The target is small ribosomal subunit protein bS16 from Yersinia pseudotuberculosis serotype I: MVTIRLARGGAKKRPFYQVVVTDSRNARDGRFIERVGFFNPIASGQAEALRLDLDRIEHWIGLGATVSDRVSVLIKDAKKAA

The starting binder is an antibody Fv: VH: EVQLVQSGAEVKKPGSSVKVSCKASGGNFSLVLISWVRQAPGQGLEWMGAILPGFGDTNYAQKFQGRVTITADESTSTAYMELSSLRSEDTAVYYCARGIIGRPGILYWGQGTLVTVSS VL: NFMLTQPHSVSESPGKTVTISCTRSSGNIGSNWVQWYQQRPGSAPTTVIYEHNKRPSGVPDRFSGSIDSSSNSASLTISGLKTEDEADYYCQSFDDDTLELIFGGGTKLTVL

In silico complex, binder last:
């Protein structure tokens, strides 16, 4: 089962999340098929908080990938801003 | 619509601990900062710390480092703030506050919880 | 951490316009988003401005926010003052080095 989900990146005291396509059985950080975006929950000033490759995300969804609840929220947020 | 409902007022003795809860409804819980802010009688707002509930990342104001613990339970959409080694100076209204996705600001506030520390 | 300095109090008559300042002590006011909170007596704060100049749903358009790089400050402007606007107002920004929310000292607005 292929899943689009968040993976915790960034420094220990500075959170940063990657949006990744993974096999659901290997859903630990650092193992993924493709990186399709990022989310910075504490973006400052003009820094970009969210970037999603919606074309790649739709590609994987079309192949039957599931989308985590957290990523679904981010997709909705990204589409509102477009 | 987003609501933040906090636990009720508490009276505590010096040296004890208090744990205040904050149940969120509506909107997203995991991807926003949940901050705790207190206000002593007649005083301004003082930030204590925050949590990002999705992965449990926390940050505490230096003044409270070592005395405050902020946690979250995603299954109940509830954040908690525990303050230990209470003193009379800790008498205040404690607010939880929900942030903005991708920004370290506050958009929604809880109703506040009065904690009174007296002997 | 930097400080945010607000006047202790301001007053103005109903129907008039008031501006509350918020001056940043070091760094640039534009480096991090500024929020404004209103706190009526005995009530929890509410957000009236976020991201310098945006209003949450339900906040009337007579509330506006701005920043000024030359004075290194933010401003909350309330036009058409009403008696219900009588409250304490706090500005807030973010310290990107310490990852802390920084509040101004608050301003008491009196509507005379």
């Amino acid at each position: 089962m292929v899943t689009i989900r968040l993976a915790r990146g960034g420094a220990k005291k500075r959170p940063f999340y990657q949006v990744v396509v993974t096999d659901s059985r290997n859903a630990r950080d650092g193992r993924f098929i493709e990186r399709v975006g990022f989310f910075n929950p504490i973006a400052s000033g003009q820094a970009e908080a969210l970037r999603l490759d919606l074309d790649r995300i739709e590609h994987w969804i079309g192949l039957g990938a599931t989308v985590s609840d957290r990523v679904s929220v981010l997709i909705k947020d990204a589409k509102k801003a477009a | 619509e987003v609501q933040l409902v906090q636990s009720g007022a508490e009276v505590k003795k010096p040296g004890s601990s208090v744990k205040v809860s904050c149940k969120a409804s509506g909107g997203n819980f995991s991807l926003v900062l949940i901050s705790w802010v207190r206000q002593a009688p007649g005083q301004g707002l003082e930030w204590m710390g925050a949590i990002l509930p999705g992965f449990g990342d926390t940050n505490y104001a230096q003044k409270f480092q070592g005395r405050v613990t902020i946690t979250a339970d995603e299954s109940t959409s509830t954040a908690y703030m525990e303050l230990s080694s209470l003193r009379s100076e800790d008498t205040a209204v404690y607010y939880c506050a929900r942030g903005i996705i991708g920004r370290p600001g506050i958009l929604y506030w809880g109703q506040g919880t009065l904690v009174t520390v007296s002997s | 951490n930097f400080m945010l300095t607000q006047p202790h109090s301001v007053s103005e008559s109903p129907g008039k316009t008031v501006t509350i300042s918020c001056t940043r002590s070091s760094g640039n006011i534009g480096s991090n988003w500024v929020q404004w909170y209103q706190q009526r007596p005995g009530s929890a704060p509410t957000t009236v401005i976020y991201e310098h100049n945006k209003r949450p749903s339900g906040v009337p358009d007579r509330f506006s926010g701005s920043i000024d790089s030359s004075s290194n400050s933010a401003s909350l402007t309330i036009s058409g003052l009403k008696t219900e606007d009588e409250a304490d107002y706090y500005c807030q920004s973010f310290d990107d080095d310490t990852l802390e929310l920084i509040f101004g000292g608050g301003t008491k607005l009196t509507v005379l």

Binder residues are marked HC (heavy chain) or LC (light chain) and numbered sequentially along each chain; unmarked residues belong to the target. All structures here are predictions, and every change in binding is computed from them rather than measured.

The site spans a helix bearing R70, V73, L74 and D77, strands bearing L6, R8, Y17 and F39, and two loops, K13 to P15 and N40 to A49. Initially, CDR-H1 lies against the helix, CDR-H2 covers much of the strand surface, and CDR-H3 and the light chain meet the loops. Each candidate is made from, and compared with, the best design so far, called the reference.

## Candidate 1

HC G102V + LC W33Y scores far below the starting design. Originally, HC G102 in CDR-H3 makes a backbone hydrogen bond with A43, while LC W33 rests on G45 and bonds to its backbone. Valine may restrict a conformation that glycine allows, but the mutant complex cannot be modelled reliably, and neither mutation can be singled out.

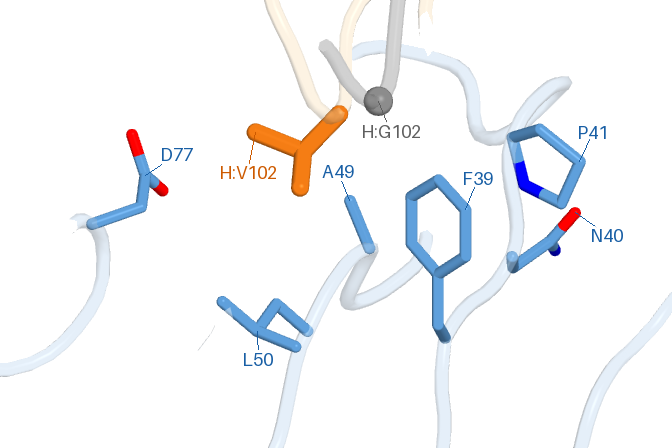
HC G102V near F39, N40 and P41, with the old side chain gray, the new one orange and target residues blue. Here and below, any dashes link polar atoms that lie close in one sampled model; a bond that most other predictions lack is treated as absent in the text.

## Candidate 2

HC L33I scores about level with the reference, which is retained. This CDR-H1 leucine has no consistent target contact here, and isoleucine only grazes P41 and I42. Moving the side chain's branch point seems to matter little.

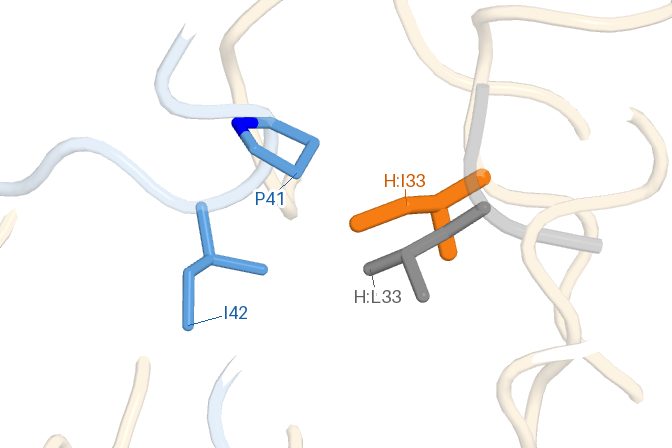
HC L33I beside P41 and I42.

## Candidate 3

HC D57E + LC D96N comes out slightly ahead in the prediction and becomes the reference. In CDR-H2, the longer glutamate keeps the salt bridge to R8 and the contact with P15, and adds a hydrogen bond to Y17. In CDR-L3, asparagine trades a salt bridge with R14 for a hydrogen bond, preserving the backbone bond. Either mutation could contribute.

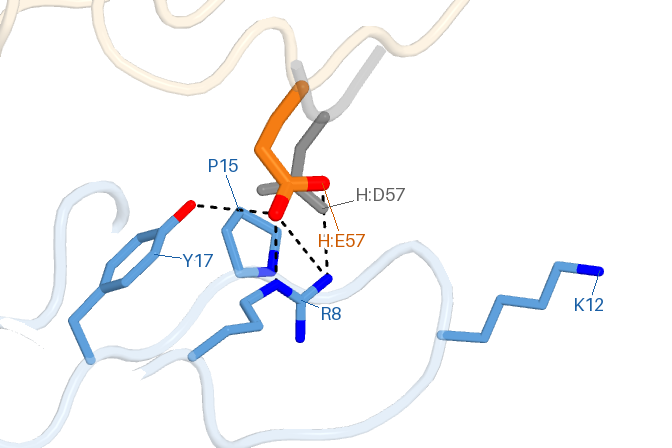
HC D57E among R8, P15 and Y17.

## Candidate 4

LC W33A + LC F94S is predicted to impair binding. Alanine barely reaches G45, giving up the tryptophan's packing and hydrogen bond, and serine loses the phenylalanine's contact with I42. Removing both aromatic rings probably leaves this target loop poorly covered.

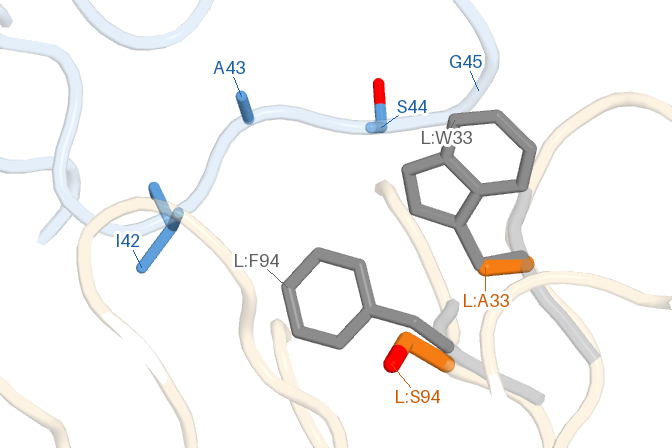
LC W33A + LC F94S along the target loop from I42 to G45.

## Candidate 5

The reversion LC N96D leaves predicted binding essentially unchanged, so asparagine stays. Aspartate restores the salt bridge to R14, and the backbone bond persists. R14 appears content with either a charged or a neutral polar partner.

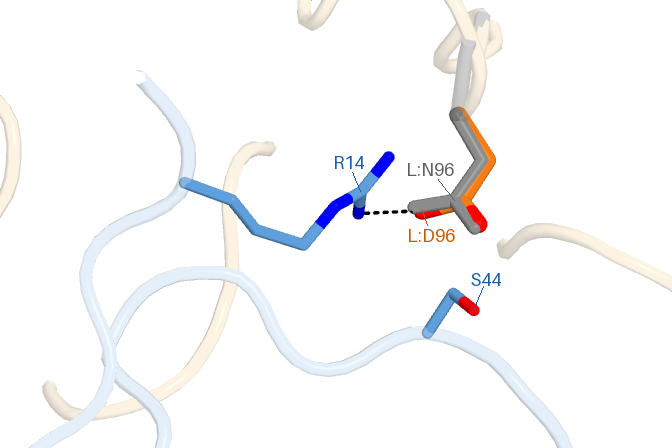
LC N96D beside R14 and S44.

## Candidate 6

With HC P104F, the design falls far behind in the prediction. Both residues lie against I42, but HC L33 and LC L99 now lose their contacts with it. Phenylalanine may crowd these neighbours, and CDR-H3 may also miss the backbone constraint of the proline ring.

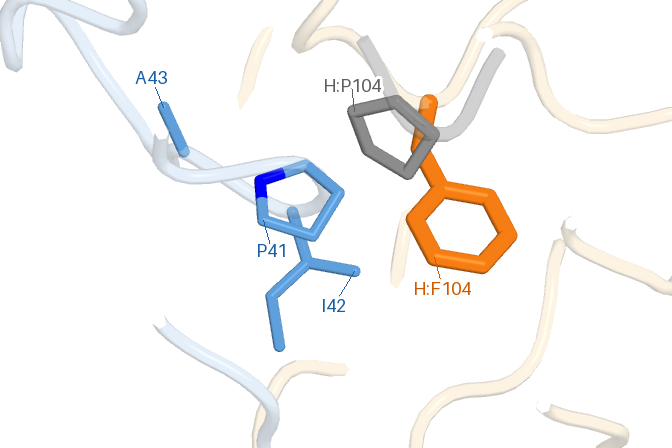
HC P104F beside P41, I42 and A43.

## Candidate 7

HC L52V + HC P104W scores below the reference. The shorter valine leaves Y17 and only skims P41. Tryptophan contacts I42 and S44 and bonds to the A43 backbone, but the binder shifts, breaking the salt bridge from HC E74 to R70. HC L33 again loses I42, suggesting that a large ring fits poorly here even when it adds contacts.

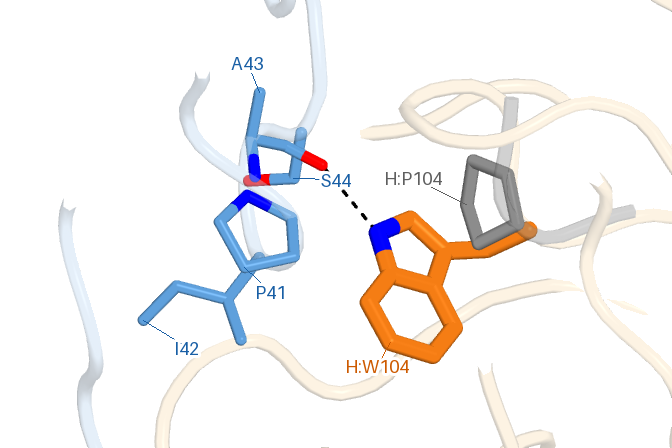
HC P104W near P41 to S44, with the old binder superimposed on the new pose.

## Candidate 8

LC N32Y + LC L99W probably comes out behind in the prediction and is not kept. Tyrosine settles against S44, which asparagine only brushes. Tryptophan retains the leucine's contact with I42 but exchanges R14 for P15, while HC E57 loses P15. The indole may be taking over surface that the binder already covers.

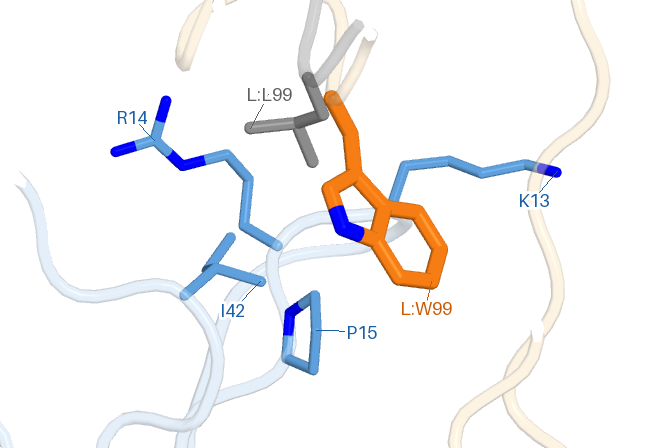
LC L99W among K13, R14, P15 and I42.

## Candidate 9

LC N32D is predicted to improve binding and is carried forward. In CDR-L1, a glancing contact with S44 and G45 becomes a hydrogen bond to S44, with no other contacts changing. Aspartate is nearly the same size as asparagine but a stronger acceptor, which plausibly secures the serine without disturbing its surroundings.

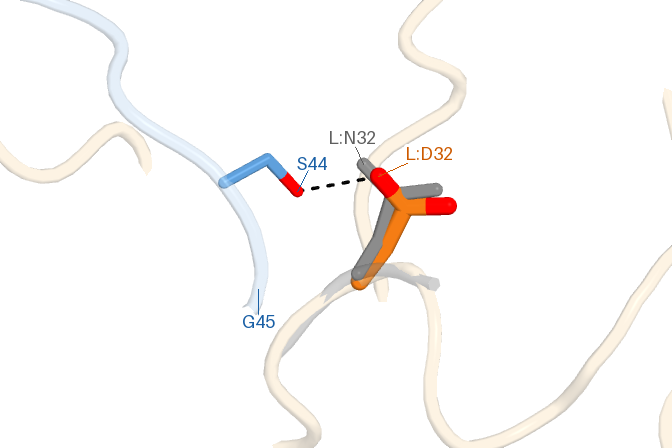
LC N32D beside S44 and G45.

## Candidate 10

HC G54E + LC L99Q scores below the new reference. The CDR-H2 glycine bonds to R70 through its backbone; glutamate instead forms a salt bridge with R70 and touches L6 and Y17. Meanwhile, HC L52 loses its packing on Y17 and HC E57 its hydrogen bond to it. Glutamine keeps R14 but lets go of I42. Either set of losses might outweigh the new charge pair.

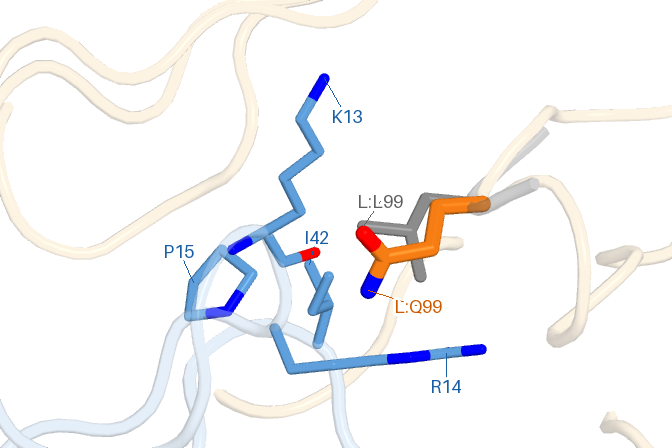
LC L99Q with K13, R14, P15 and I42.

## Candidate 11

The prediction puts HC R103W + LC L99Q behind the reference. Tryptophan, like arginine, makes only light contact around P41 and A43. Glutamine this time keeps both R14 and I42 and bonds to the K13 backbone. The cost may lie in two lost backbone bonds, HC G102 to A43 and LC S31 to G45, though the mutations' effects cannot be separated.

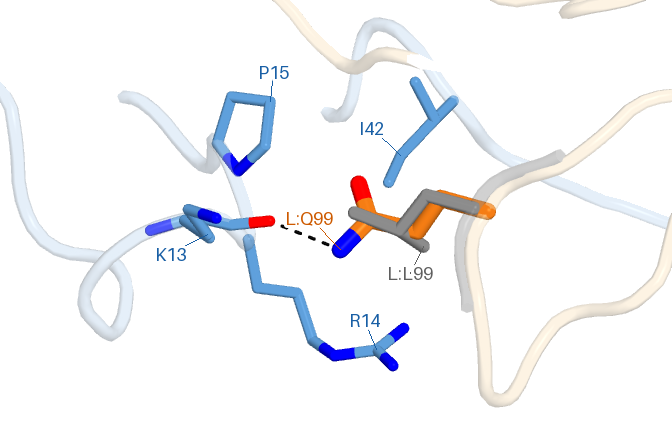
LC L99Q near the K13 to P15 loop and I42.

## Candidate 12

The reversion HC E57D scores on a par with the reference, and glutamate stays. Aspartate loses the Y17 hydrogen bond but still pairs with R8 and touches P15, so the extra bond appears dispensable. Neither mutation from candidate 3 shows a clear effect when reversed alone.

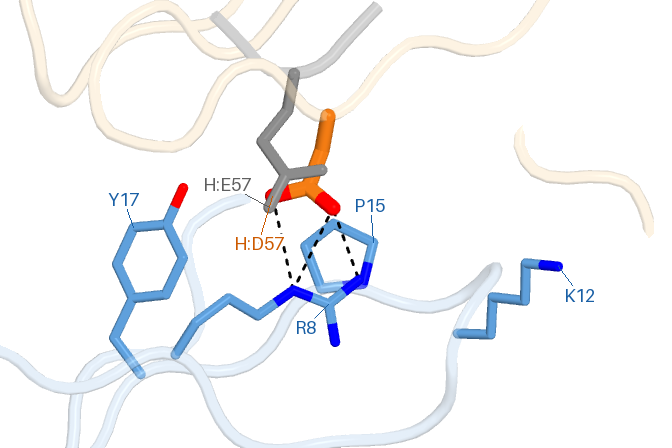
HC E57D among R8, P15 and Y17.

## Candidate 13

HC R103G is predicted to impair binding slightly. Glycine gains a backbone bond with P41, but HC G102 loses its bond to A43, and both HC P104 and HC L33 lose I42. Although the arginine hardly engages the target in this reference, it may help keep CDR-H3 in shape.

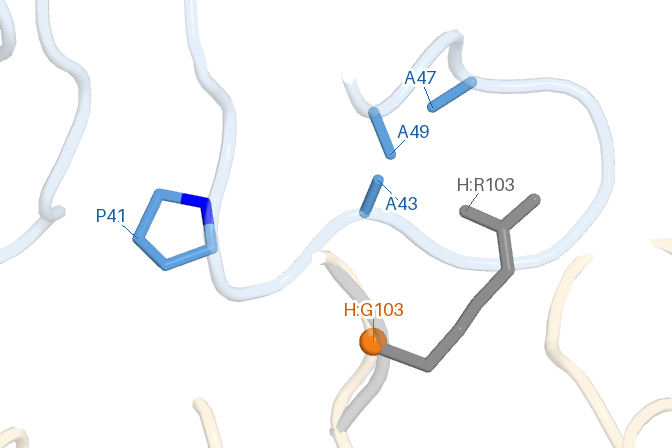
HC R103G near P41, A43, A47 and A49.

## Candidate 14

HC F55M + LC H52N scores above the reference and replaces it. Methionine keeps the phenylalanine's contacts with L6 and Y17 and drops R70; its flexible chain may suit this strand surface. LC position 52, in CDR-L2, has no consistent target contact before or after. Elsewhere, HC R103 gains a bond to the G45 backbone as LC S31 and LC W33 lose theirs. The contacts do not reveal which mutation helps.

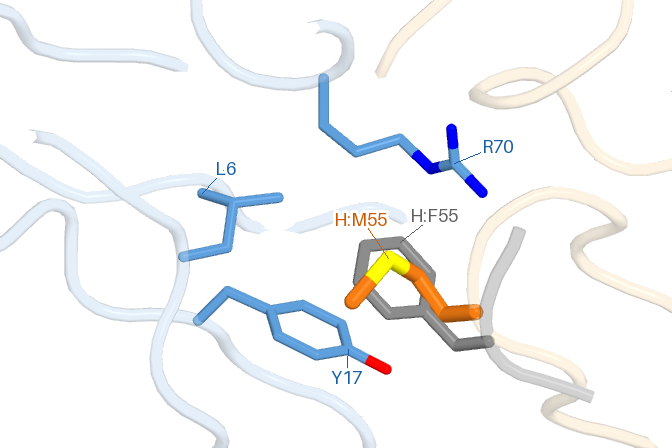
HC F55M beside L6, Y17 and R70.

## Candidate 15

HC G54D comes out behind in the prediction. Aspartate replaces glycine's backbone bond to R70 with a salt bridge and also bonds to Y17. However, HC M55 leaves L6, and HC E57 loses its salt bridge to R8. As with glutamate, a side chain here seems to gain contacts at its neighbours' expense.

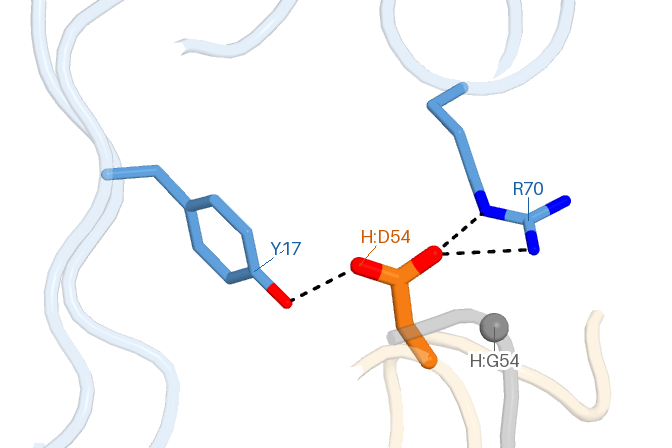
HC G54D beside Y17 and R70.

## Candidate 16

LC D32N + LC W33F scores slightly below the reference. Asparagine gives up the S44 hydrogen bond, while phenylalanine covers G45 and Q46 as tryptophan does. Given candidate 9, the lost bond is the likelier cause, and the smaller ring may be tolerated.

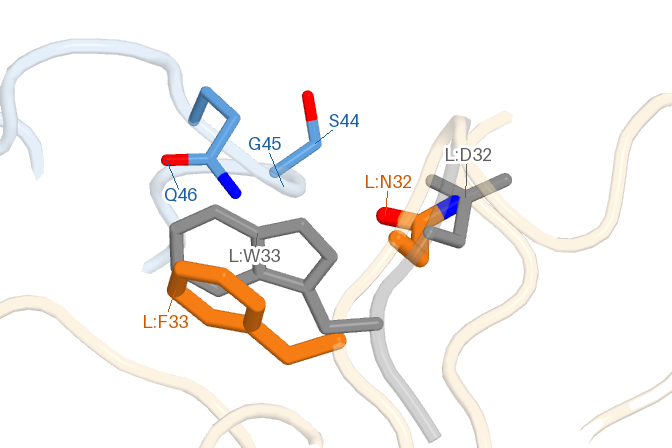
LC D32N + LC W33F beside S44, G45 and Q46.

## Candidate 17

HC L31E + HC G54W is predicted to impair binding severely. The CDR-H1 leucine nestles among F39, R70, V73 and L74; glutamate keeps only F39 and V73 and brings its negative charge close to D77. Tryptophan spreads over L6, Y17, F39, R70 and L74, while HC M55 loses L6. Charge repulsion and crowding may both contribute.

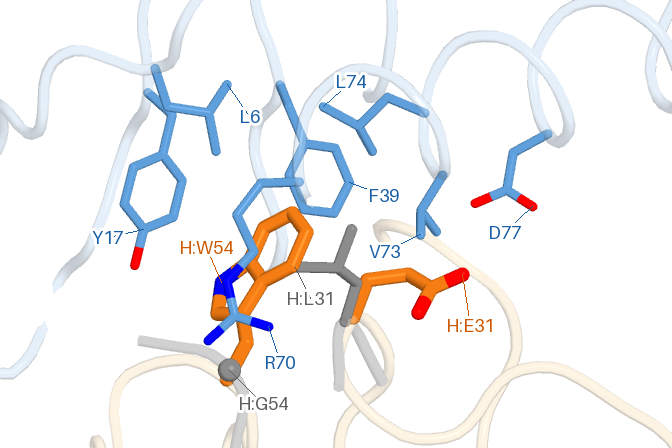
HC L31E + HC G54W with L6, Y17, F39 and helix residues R70, V73, L74 and D77.

## Candidate 18

HC L31Q scores far below the reference. Glutamine keeps three of the leucine's partners and bonds to the R70 backbone, but both it and HC N28 lose V73. Since a neutral amide also fares badly, the likely problem is burying a polar group in a largely hydrophobic patch.

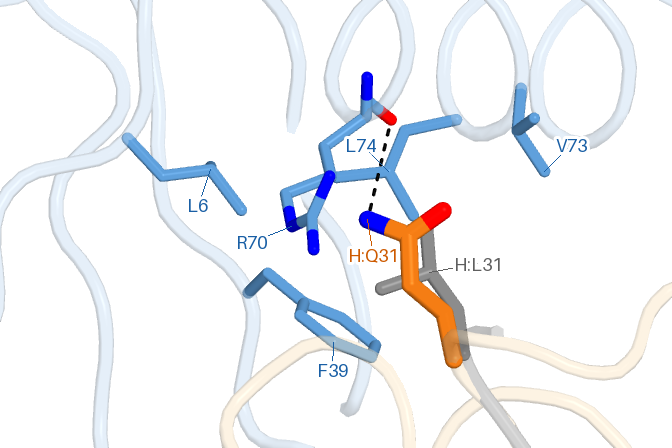
HC L31Q among F39, R70, V73 and L74.

## The final design

Candidate 14 is the best overall. It carries HC F55M + HC D57E + LC N32D + LC H52N + LC D96N, comes out far ahead of the start in the prediction, and has a confidently modelled interface.

Its sequence is: VH: EVQLVQSGAEVKKPGSSVKVSCKASGGNFSLVLISWVRQAPGQGLEWMGAILPGMGETNYAQKFQGRVTITADESTSTAYMELSSLRSEDTAVYYCARGIIGRPGILYWGQGTLVTVSS VL: NFMLTQPHSVSESPGKTVTISCTRSSGNIGSDWVQWYQQRPGSAPTTVIYENNKRPSGVPDRFSGSIDSSSNSASLTISGLKTEDEADYYCQSFDNDTLELIFGGGTKLTVL

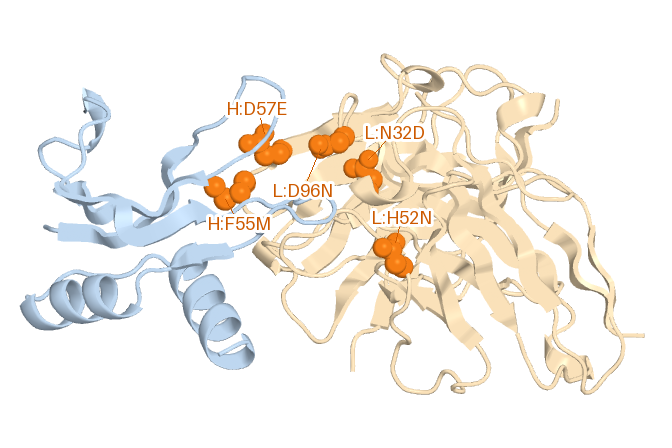
The final complex, with the target pale blue, the binder pale orange and side chains that differ from the start as orange spheres.

## What the target asks of a binder

The predictions favor hydrophobic side chains of moderate size: HC L31 against F39 and the helix, HC M55 on L6 and Y17 (tested only together with LC H52N), and HC P104 and LC L99 around I42. Aromatic residues at LC positions 33 and 94 cover the loop from I42 to Q46, with HC G102 and HC R103 bonding to its backbone.

Among polar contacts, the clearest preference is for LC D32 as a partner for S44. Either acid serves at HC position 57 opposite R8, and either aspartate or asparagine at LC position 96 opposite R14.

The predictions disfavor polar residues at HC position 31, large rings in place of HC P104, side chains added at HC G54, and removing the two light-chain aromatics together. On this surface, a new hydrogen bond or salt bridge is favored when it leaves the neighbouring contacts intact.